Q: What surface of this IS110 family transposase from Actinomycetes does the minibinder cover?

Target: MSMLAELVEVVIGVGTHKHTHTAAVLDARTGAVQDRATVDADPDGYAQLLSLAERRSGLRAWAIEGTGGYGAGLARHLADAGELVVELDRPRRPARRSP

Starting binder: MDPFERKALRIALRALRMLLNSFLEIYARNGGEFTDAQERTYAARLRAARVLRGQLRRDARRRRRRRAA

This is the structural model for those sequences.
Amino acid sequence: MSMLAELVEVVIGVGTHKHTHTAAVLDARTGAVQDRATVDADPDGYAQLLSLAERRSGLRAWAIEGTGGYGAGLARHLADAGELVVELDRPRRPARRSP
Amino acid sequence: MDPFERKALRIALRALRMLLNSFLEIYARNGGEFTDAQERTYAARLRAARVLRGQLRRDARRRRRRRAA
């Protein structure tokens, strides 16, 4: 079975915030940081990140913080473009008990 | 290091670990074997994760020293 995991050559980690997203482009074979960018959290910024990633050859995977929050717009944009977005959801622990 | 870049790198490290776990699933399905290509890729991913983790650990030490000074 061919899994996408064994074909991924580029990993892009994205930290998301209300008004900006910061991406780091990583060579998955070496661990070298190949590029980084901070963009506005809007469609123009999403397009800029995609353009940055497209400079690299090989299969890439995006890891995005907050795909159900501040990162939702970016995650949707990338999925619509056919990009591989991996889920980083780690809500296994219960939310802090609220009154 | 820029705090926003550090966050992006931590997220990238989590993705590398997920990819490594996917390789362990392949290994289990193959009865405890990798092809030569799979072995090279797994080793490279493990190395990449260690490099990134090392970078993050060194950055944490530098920030600690900066606050102490």
């Amino acid at each position: 079975m061919s899994m996408l995991a064994e074909l991924v050559e580029v990993v892009i980690g994205v930290g998301t915030h209300k008004h900006t997203h910061t991406a780091a482009v990583l060579d998955a074979r070496t661990g070298a940081v190949q590029d980084r960018a901070t963009v506005d959290a809007d469609p123009d910024g999403y397009a800029q990140l995609l353009s940055l990633a497209e400079r690299r050859s090989g299969l890439r995977a995006w890891a995005i913080e907050g795909t159900g929050g501040y990162g939702a717009g970016l995650a949707r944009h990338l999925a619509d473009a056919g990009e591989l977005v991996v889920e980083l959801d780690r809500p296994r622990r219960p939310a802090r008990r609220s009154p | 290091m820029d705090p926003f870049e550090r966050k992006a790198l931590r997220i990238a490290l989590r993705a590398l670990r997920m990819l490594l776990n996917s390789f362990l699933e392949i290994y289990a399905r193959n009865g405890g074997e990798f092809t030569d290509a799979q072995e090279r890729t797994y080793a490279a991913r493990l190395r990449a994760a260690r490099v990134l983790r090392g970078q993050l650990r060194r950055d944490a030490r530098r920030r600690r020293r900066r606050r102490a000074a």

A: It covers a largely nonpolar sheet, along with a short N-terminal helix and nearby loops. Binder helix 1 lies across the strands, near the target's charged Arg36 and Glu65, while helix 2 reaches target Glu6 and the loop from Ala28 to Gly31. All structures here are models, so every effect on binding is computed rather than measured.

Q: What does F23Q+R45L do to the starting design? Binder Phe23 rests on target Glu6, and binder Arg45 touches target Ala28 and hydrogen-bonds to the Val8 backbone.

A: The predicted effect is strongly negative. The variant has no reliable placement on the target, so its contacts cannot be read. Losing an aromatic ring and a hydrogen bond together may be too much. The starting design remains the parent, the best so far, on which the next variant is built.

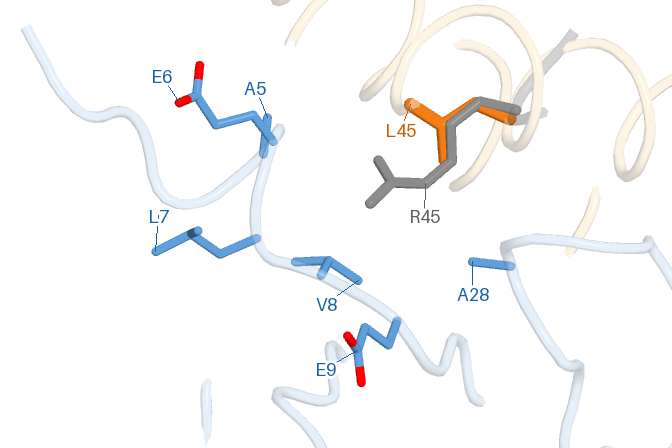
R45L overlaid on the parent's pose near target Val8 and Ala28, with the old side chain gray, the new one orange and target residues blue. Throughout, dashed lines are the polar contacts of just the one model drawn; the description keeps to bonds found in a majority of the models.

Q: And L16F+F23M? Binder Leu16 lies against target Leu26 and Ala28, and Phe23 against target Glu6.

A: Here the predicted effect is positive, and this becomes the parent. Phe16 keeps the old partners and adds target Val11, while Met23 touches target Ala5 as well as Glu6. The larger ring plausibly fills a nonpolar patch, and flexible methionine may fit the target's helix better, though their shares cannot be separated.

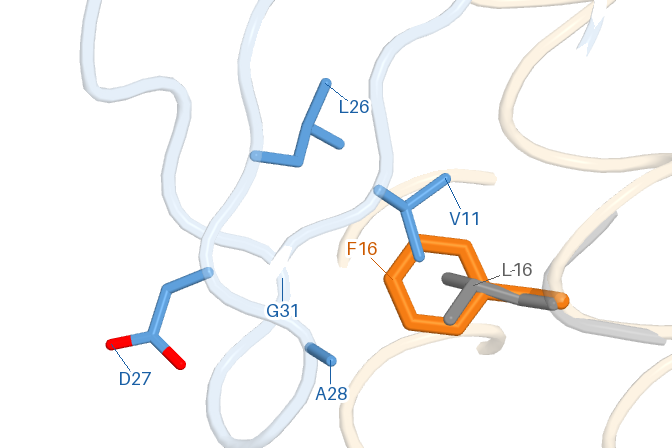
L16F beside target Val11, Leu26 and Ala28.

Q: In that parent, Ser22 touches target Ser2 and Thr41 touches target Glu6. What about S22E+T41K?

A: The predicted effect is neutral, so the parent stays. Glu22 rests on target Ala5, and Lys41 only grazes target Glu6, while binder Gln38 loses its hold on that glutamate. Placing opposite charges near each other evidently does not guarantee a salt bridge.

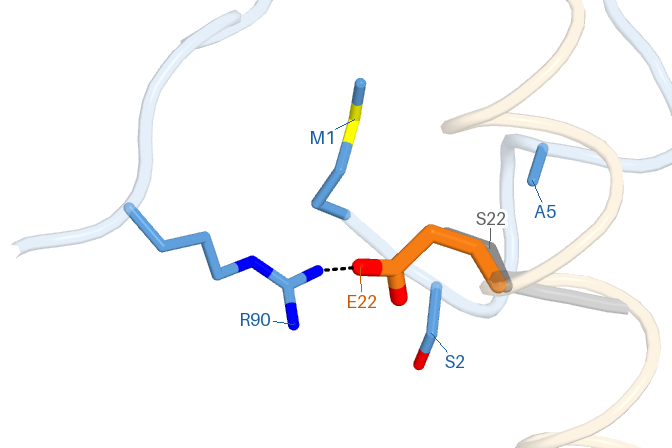
S22E near target Met1, Ser2 and Ala5.

Q: How does F4G+S22E fare? Binder Phe4 sits on target His17 and Thr22, and Ser22 on target Ser2.

A: Again the prediction is neutral, and neither mutation is kept. Gly4 hardly reaches target Thr22, although binder Ala8 now contacts it, and Glu22 touches target Ser2 and Ala5. Removing a whole ring at so little cost suggests that Phe4 is not an anchor.

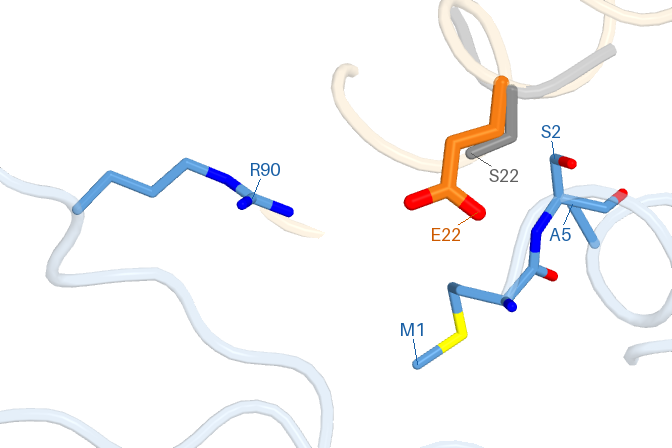
S22E with target Ser2, Ala5 and Arg90.

Q: What comes of E5T+A15L+T41K+Q55L? Binder Glu5 forms a salt bridge with target Arg36, and Ala15 only skims target Val11, Ala63 and Leu88. Thr41 touches target Glu6, and Gln55 grazes target Val33.

A: Together they have a positive predicted effect, and all pass into the new parent. Leu15 settles against target Val11, Ala61, Ala63 and Val86. Thr5 still touches target Arg36 without the salt bridge, Lys41 lies against target Glu6, and Leu55 remains marginal. Filling the hydrophobic space that alanine left open is the likeliest explanation, but no variant isolates it.

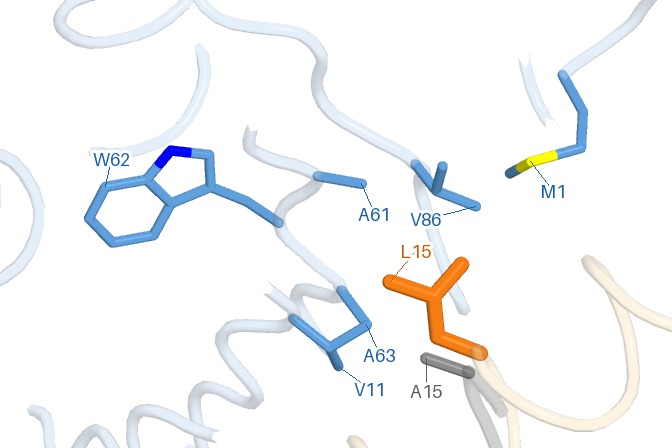
A15L among target Val11, Ala61, Ala63 and Val86.

Q: Binder Arg45 now hydrogen-bonds to the backbone of target Ala5, Val8 and Ala28, and Val51 touches target Gly31. What happens with R45L+V51T?

A: The pair is positive in the prediction and is carried forward as the parent. Leu45 only brushes arginine's former partners, while Thr51 hydrogen-bonds to the backbone of target Thr30, and binder Arg14 gains a salt bridge with target Glu65. Threonine is about valine's size but has a hydroxyl, which may suit an exposed loop backbone. Arginine is thus dispensable here, so the earlier F23Q+R45L result may reflect Gln23 or the different parent.

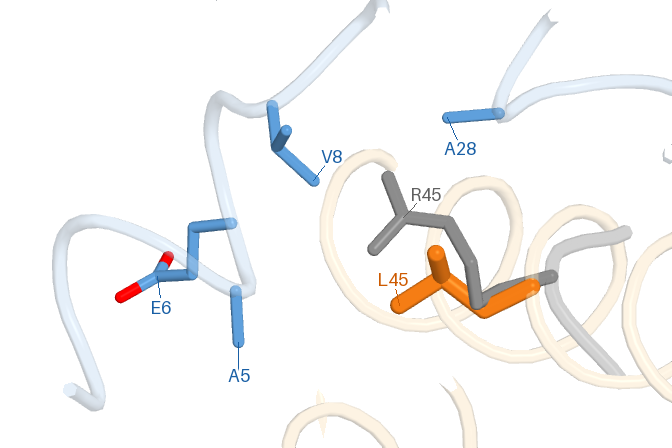
R45L beside target Ala5, Val8 and Ala28.

Q: What about I11V+E39R? Binder Ile11 lies on target Ala63 and Glu65, while Glu39 has no lasting target contact.

A: The predicted effect is negligible, leaving the parent unchanged. Val11 keeps those partners and adds target Ile64, and Arg39 remains out of steady contact. A slightly smaller branched side chain seems adequate on the sheet, and the charge reversal probably lies too far away to matter.

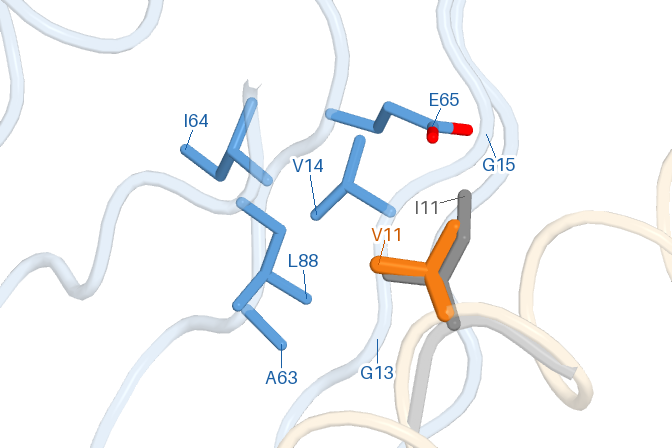
I11V over target Ala63, Ile64 and Glu65.

Q: And L9M+F16L, where binder Leu9 contacts target Ala24 and Leu26, and Phe16 contacts target Val11 and Ala28?

A: This has a negative predicted effect and is dropped. Met9 only grazes target Ala24 and Val33, and Leu16 makes faint contact with target Val11 and Leu26. Both stay hydrophobic but fit more loosely, suggesting that shape matters too. That agrees with the earlier gain when Phe16 came in.

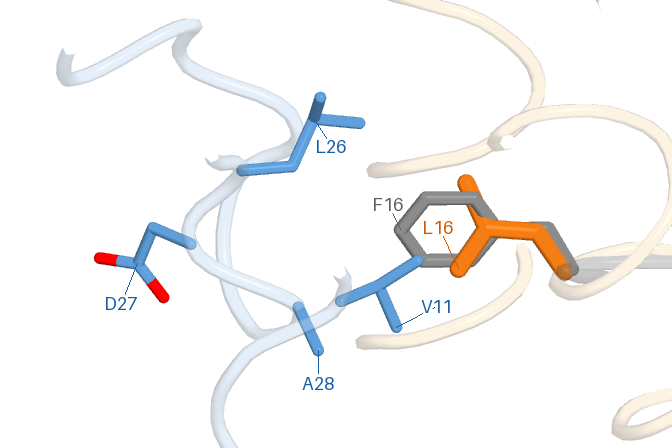
F16L near target Val11, Leu26 and Ala28.

Q: How does F4Q+L15W+A48H+L52W compare? Binder Phe4 touches target His17 and Thr22, and Leu15 occupies the patch around target Val11 and Ala63. Ala48 meets target Thr30, and Leu52 meets target Leu26.

A: The prediction is sharply negative, with no dependable bound arrangement, so the parent stands. Since glycine was tolerated at position 4, crowding by the tryptophans or histidine is the more plausible cause.

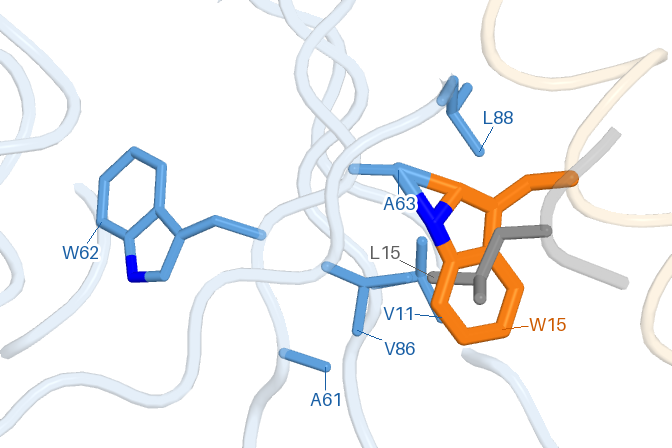
L15W with target Val11, Ala61, Ala63 and Val86.

Q: What does K7Q+L9Y+A12Q+T51L do? Binder Lys7 forms a salt bridge with target Glu65, touches Gly15 and His17, and bonds to the Thr16 backbone. Leu9 rests on target Ala24 and Leu26, Ala12 skims target Val11, Gly13 and Leu26, and Thr51 bonds to target Thr30.

A: Its predicted effect is large and negative, and it is discarded. Gln7 keeps a hydrogen bond to target Glu65 but loses the charge pairing. Tyr9 shifts from target Leu26 to Val33, and Leu51 touches target Gly31 without a hydrogen bond. Gln12 bonds to the backbone of target Val11 and Ala24, but may wedge the helix away, since binder Ala8 loses contacts nearby.

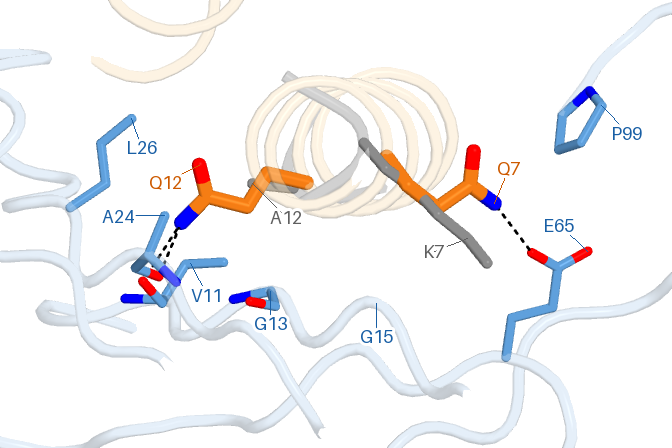
A12Q and K7Q near target Val11, Ala24 and Glu65.

Q: What of L9Y+A12G+L19E+L45F? Binder Leu9 and Ala12 face the sheet around target Leu26, Leu19 lies on target Leu4 and Ala5, and Leu45 brushes target Ala5, Val8 and Ala28.

A: The predicted effect is heavily negative, so none is retained. Tyr9 again trades target Leu26 for Val33, Gly12 stays marginal, and Phe45 contacts target Ala5 and Ala28. Glu19 bonds to the backbone of target Leu4 and Ala5. Putting a charge on that nonpolar patch could be costly, and glycine may destabilize the binder's helix.

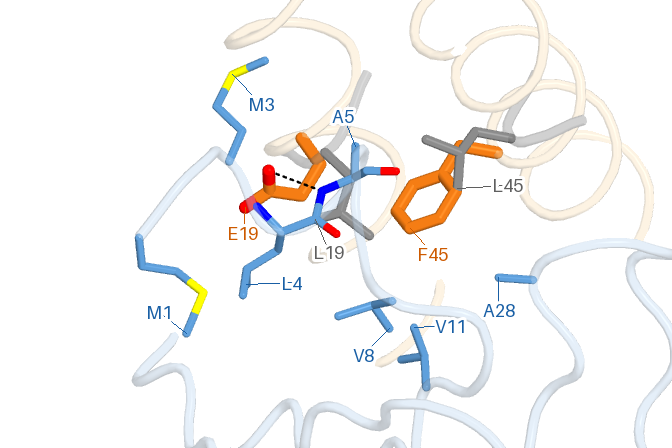
L19E and L45F near target Leu4, Ala5 and Ala28.

Q: And L45Y+A48T? Binder Leu45 lightly touches target Ala5, Val8 and Ala28, and Ala48 sits against target Thr30.

A: It comes out negative in the prediction, and the parent is kept. Yet Tyr45 hydrogen-bonds to the backbone of target Ala5 and Val8, and Thr48 to the target backbone from Ala28 to Gly31. Those gains do not explain the result. Binder Ala8, Leu9 and Leu19 each lose a contact, so the added bulk may unseat helix 1.

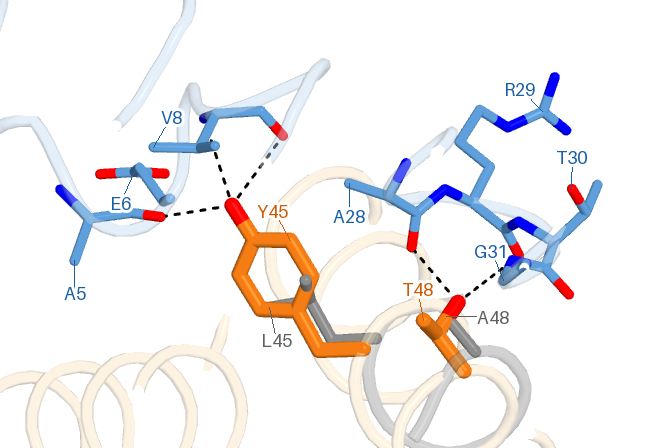
L45Y and A48T beside target Ala5, Val8 and the Ala28 to Gly31 loop.

Q: What happens with L9V+A48N, given Leu9's contacts with target Ala24 and Leu26, and Ala48's with target Thr30?

A: A large negative effect is predicted, and the variant is set aside. The model cannot place it with confidence. Valine may be too short to reach the sheet, or asparagine too large beside the loop.

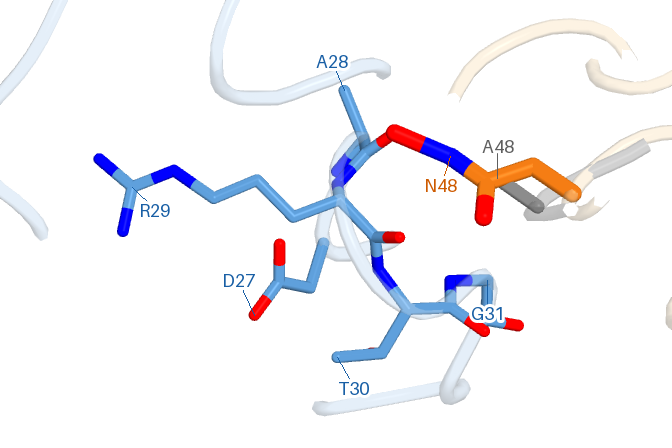
A48N near target Ala28, Arg29 and Thr30.

Q: How about L19W+S22E? Binder Leu19 contacts target Leu4 and Ala5, while Ser22 touches target Met1 and bonds to the Ser2 backbone.

A: The predicted effect is negative, so the parent holds. Trp19 extends to target Val8, Val11 and Ala61, but binder Leu15 loses the last two, suggesting that tryptophan displaces a useful neighbor. Glu22 only grazes target Ser2. It appeared in neutral variants before, but serine has a hydrogen bond to lose in this parent.

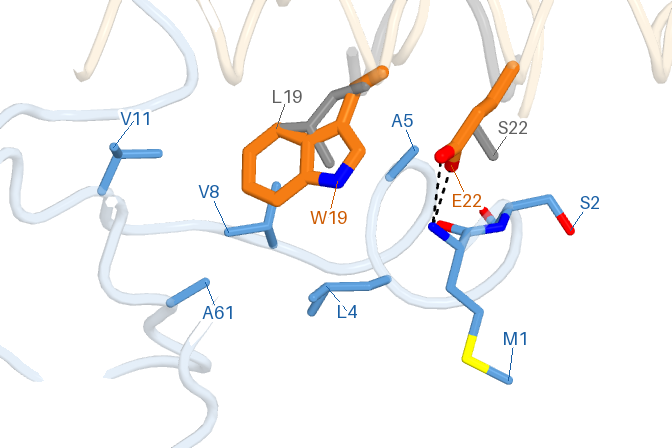
L19W and S22E near target Ser2, Leu4, Val11 and Ala61.

Q: What does I11R+Q38K give? Binder Ile11 rests on target Ala63 and Glu65, and Gln38 hydrogen-bonds to target Glu6.

A: The effect is predicted to be strongly negative, and it is not adopted. Arg11 forms a salt bridge with target Glu65, and Lys38 with target Glu6. However, position 11 loses target Ala63, and binder Met23 and Ile26 lose target Glu6. The charge pairs probably cannot repay the lost packing, especially with binder Lys7 and Arg14 already engaging target Glu65.

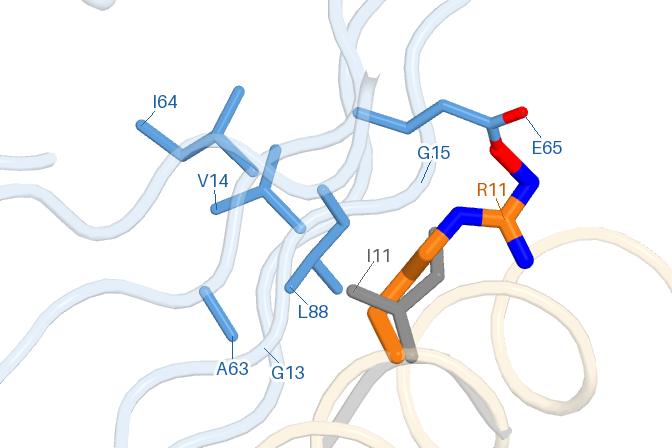
I11R beside target Ala63, Glu65 and Leu88.

Q: And L9T+S22D? Binder Leu9 lies on target Ala24 and Leu26, and Ser22 meets target Met1 and Ser2.

A: Negative is the predicted effect, with no change of parent. Thr9 makes no lasting contact, and Asp22 only skims target Met1, Ser2 and Ala5. Losing both leucine's nonpolar reach and serine's hydrogen bond could account for it.

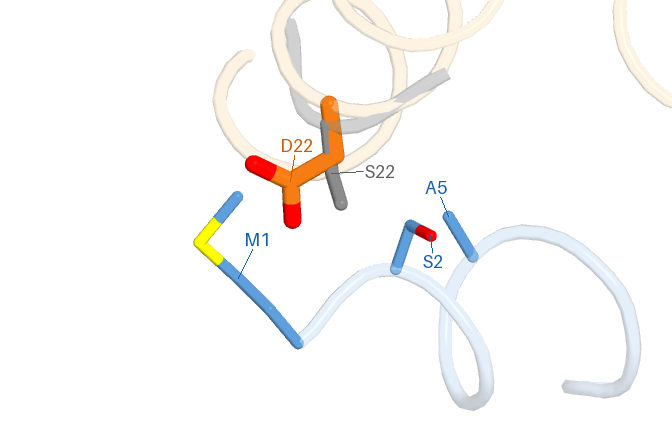
S22D near target Met1, Ser2 and Ala5.

Q: What about D2K+L45G? Binder Asp2 forms a salt bridge with target Arg36, and Leu45 brushes target Ala5, Val8 and Ala28.

A: The prediction is markedly negative, and the variant is dropped. No trustworthy bound structure emerges. Lysine could repel target Arg36, while glycine could weaken helix 2, and either might be responsible.

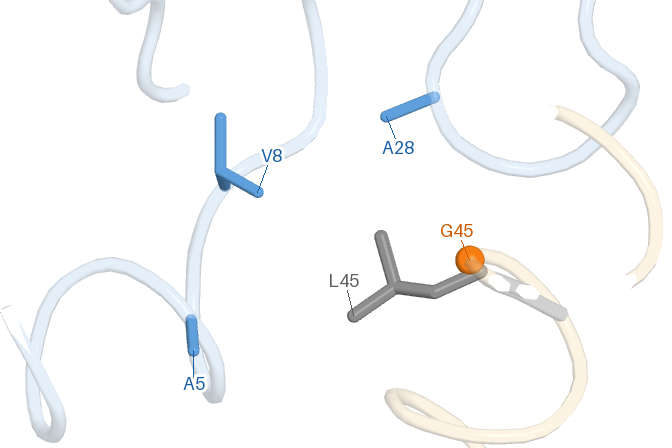
L45G overlaid on the parent's pose near target Ala5, Val8 and Ala28.

Q: Which design is best overall?

A: It is the parent carrying E5T+A15L+L16F+F23M+T41K+R45L+V51T+Q55L. Its predicted effect relative to the start is strongly positive, and its interface is modeled with confidence.

Final binder: MDPFTRKALRIALRLFRMLLNSMLEIYARNGGEFTDAQERKYAALLRAARTLRGLLRRDARRRRRRRAA

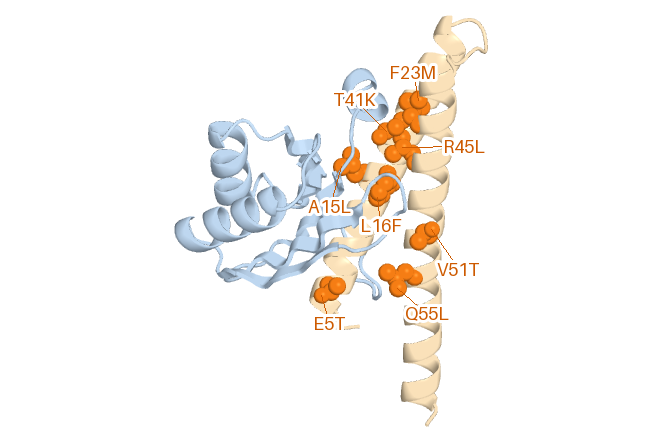
The whole final complex, with the target pale blue, the binder pale orange and side chains that differ from the start as orange spheres.

Q: What does this target want from a binder?

A: The predictions favor well-fitted hydrophobic side chains along binder helix 1: Leu9 on target Ala24 and Leu26, isoleucine or valine at 11, Leu15 among target Val11, Ala61, Ala63 and Val86, Phe16 by target Val11 and Ala28, and Leu19 and Met23 against the target's N-terminal helix. On helix 2, they favor leucine at 45 and 52, with small Ala48 and hydrogen-bonding Thr51 beside target Thr30. Around this core, binder Asp2 pairs with target Arg36, Lys7 and Arg14 with target Glu65, and Gln38 with target Glu6. Positions 4 and 39 look tolerant.

The predictions disfavor replacing Leu9, enlarging Ala48, putting tryptophan at 15 or 19, and placing charges at 11 or 19. These mutations always came with others, so the individual lessons are inferences. Across the variants, extra hydrogen bonds and salt bridges do not appear to make up for disturbed nonpolar packing.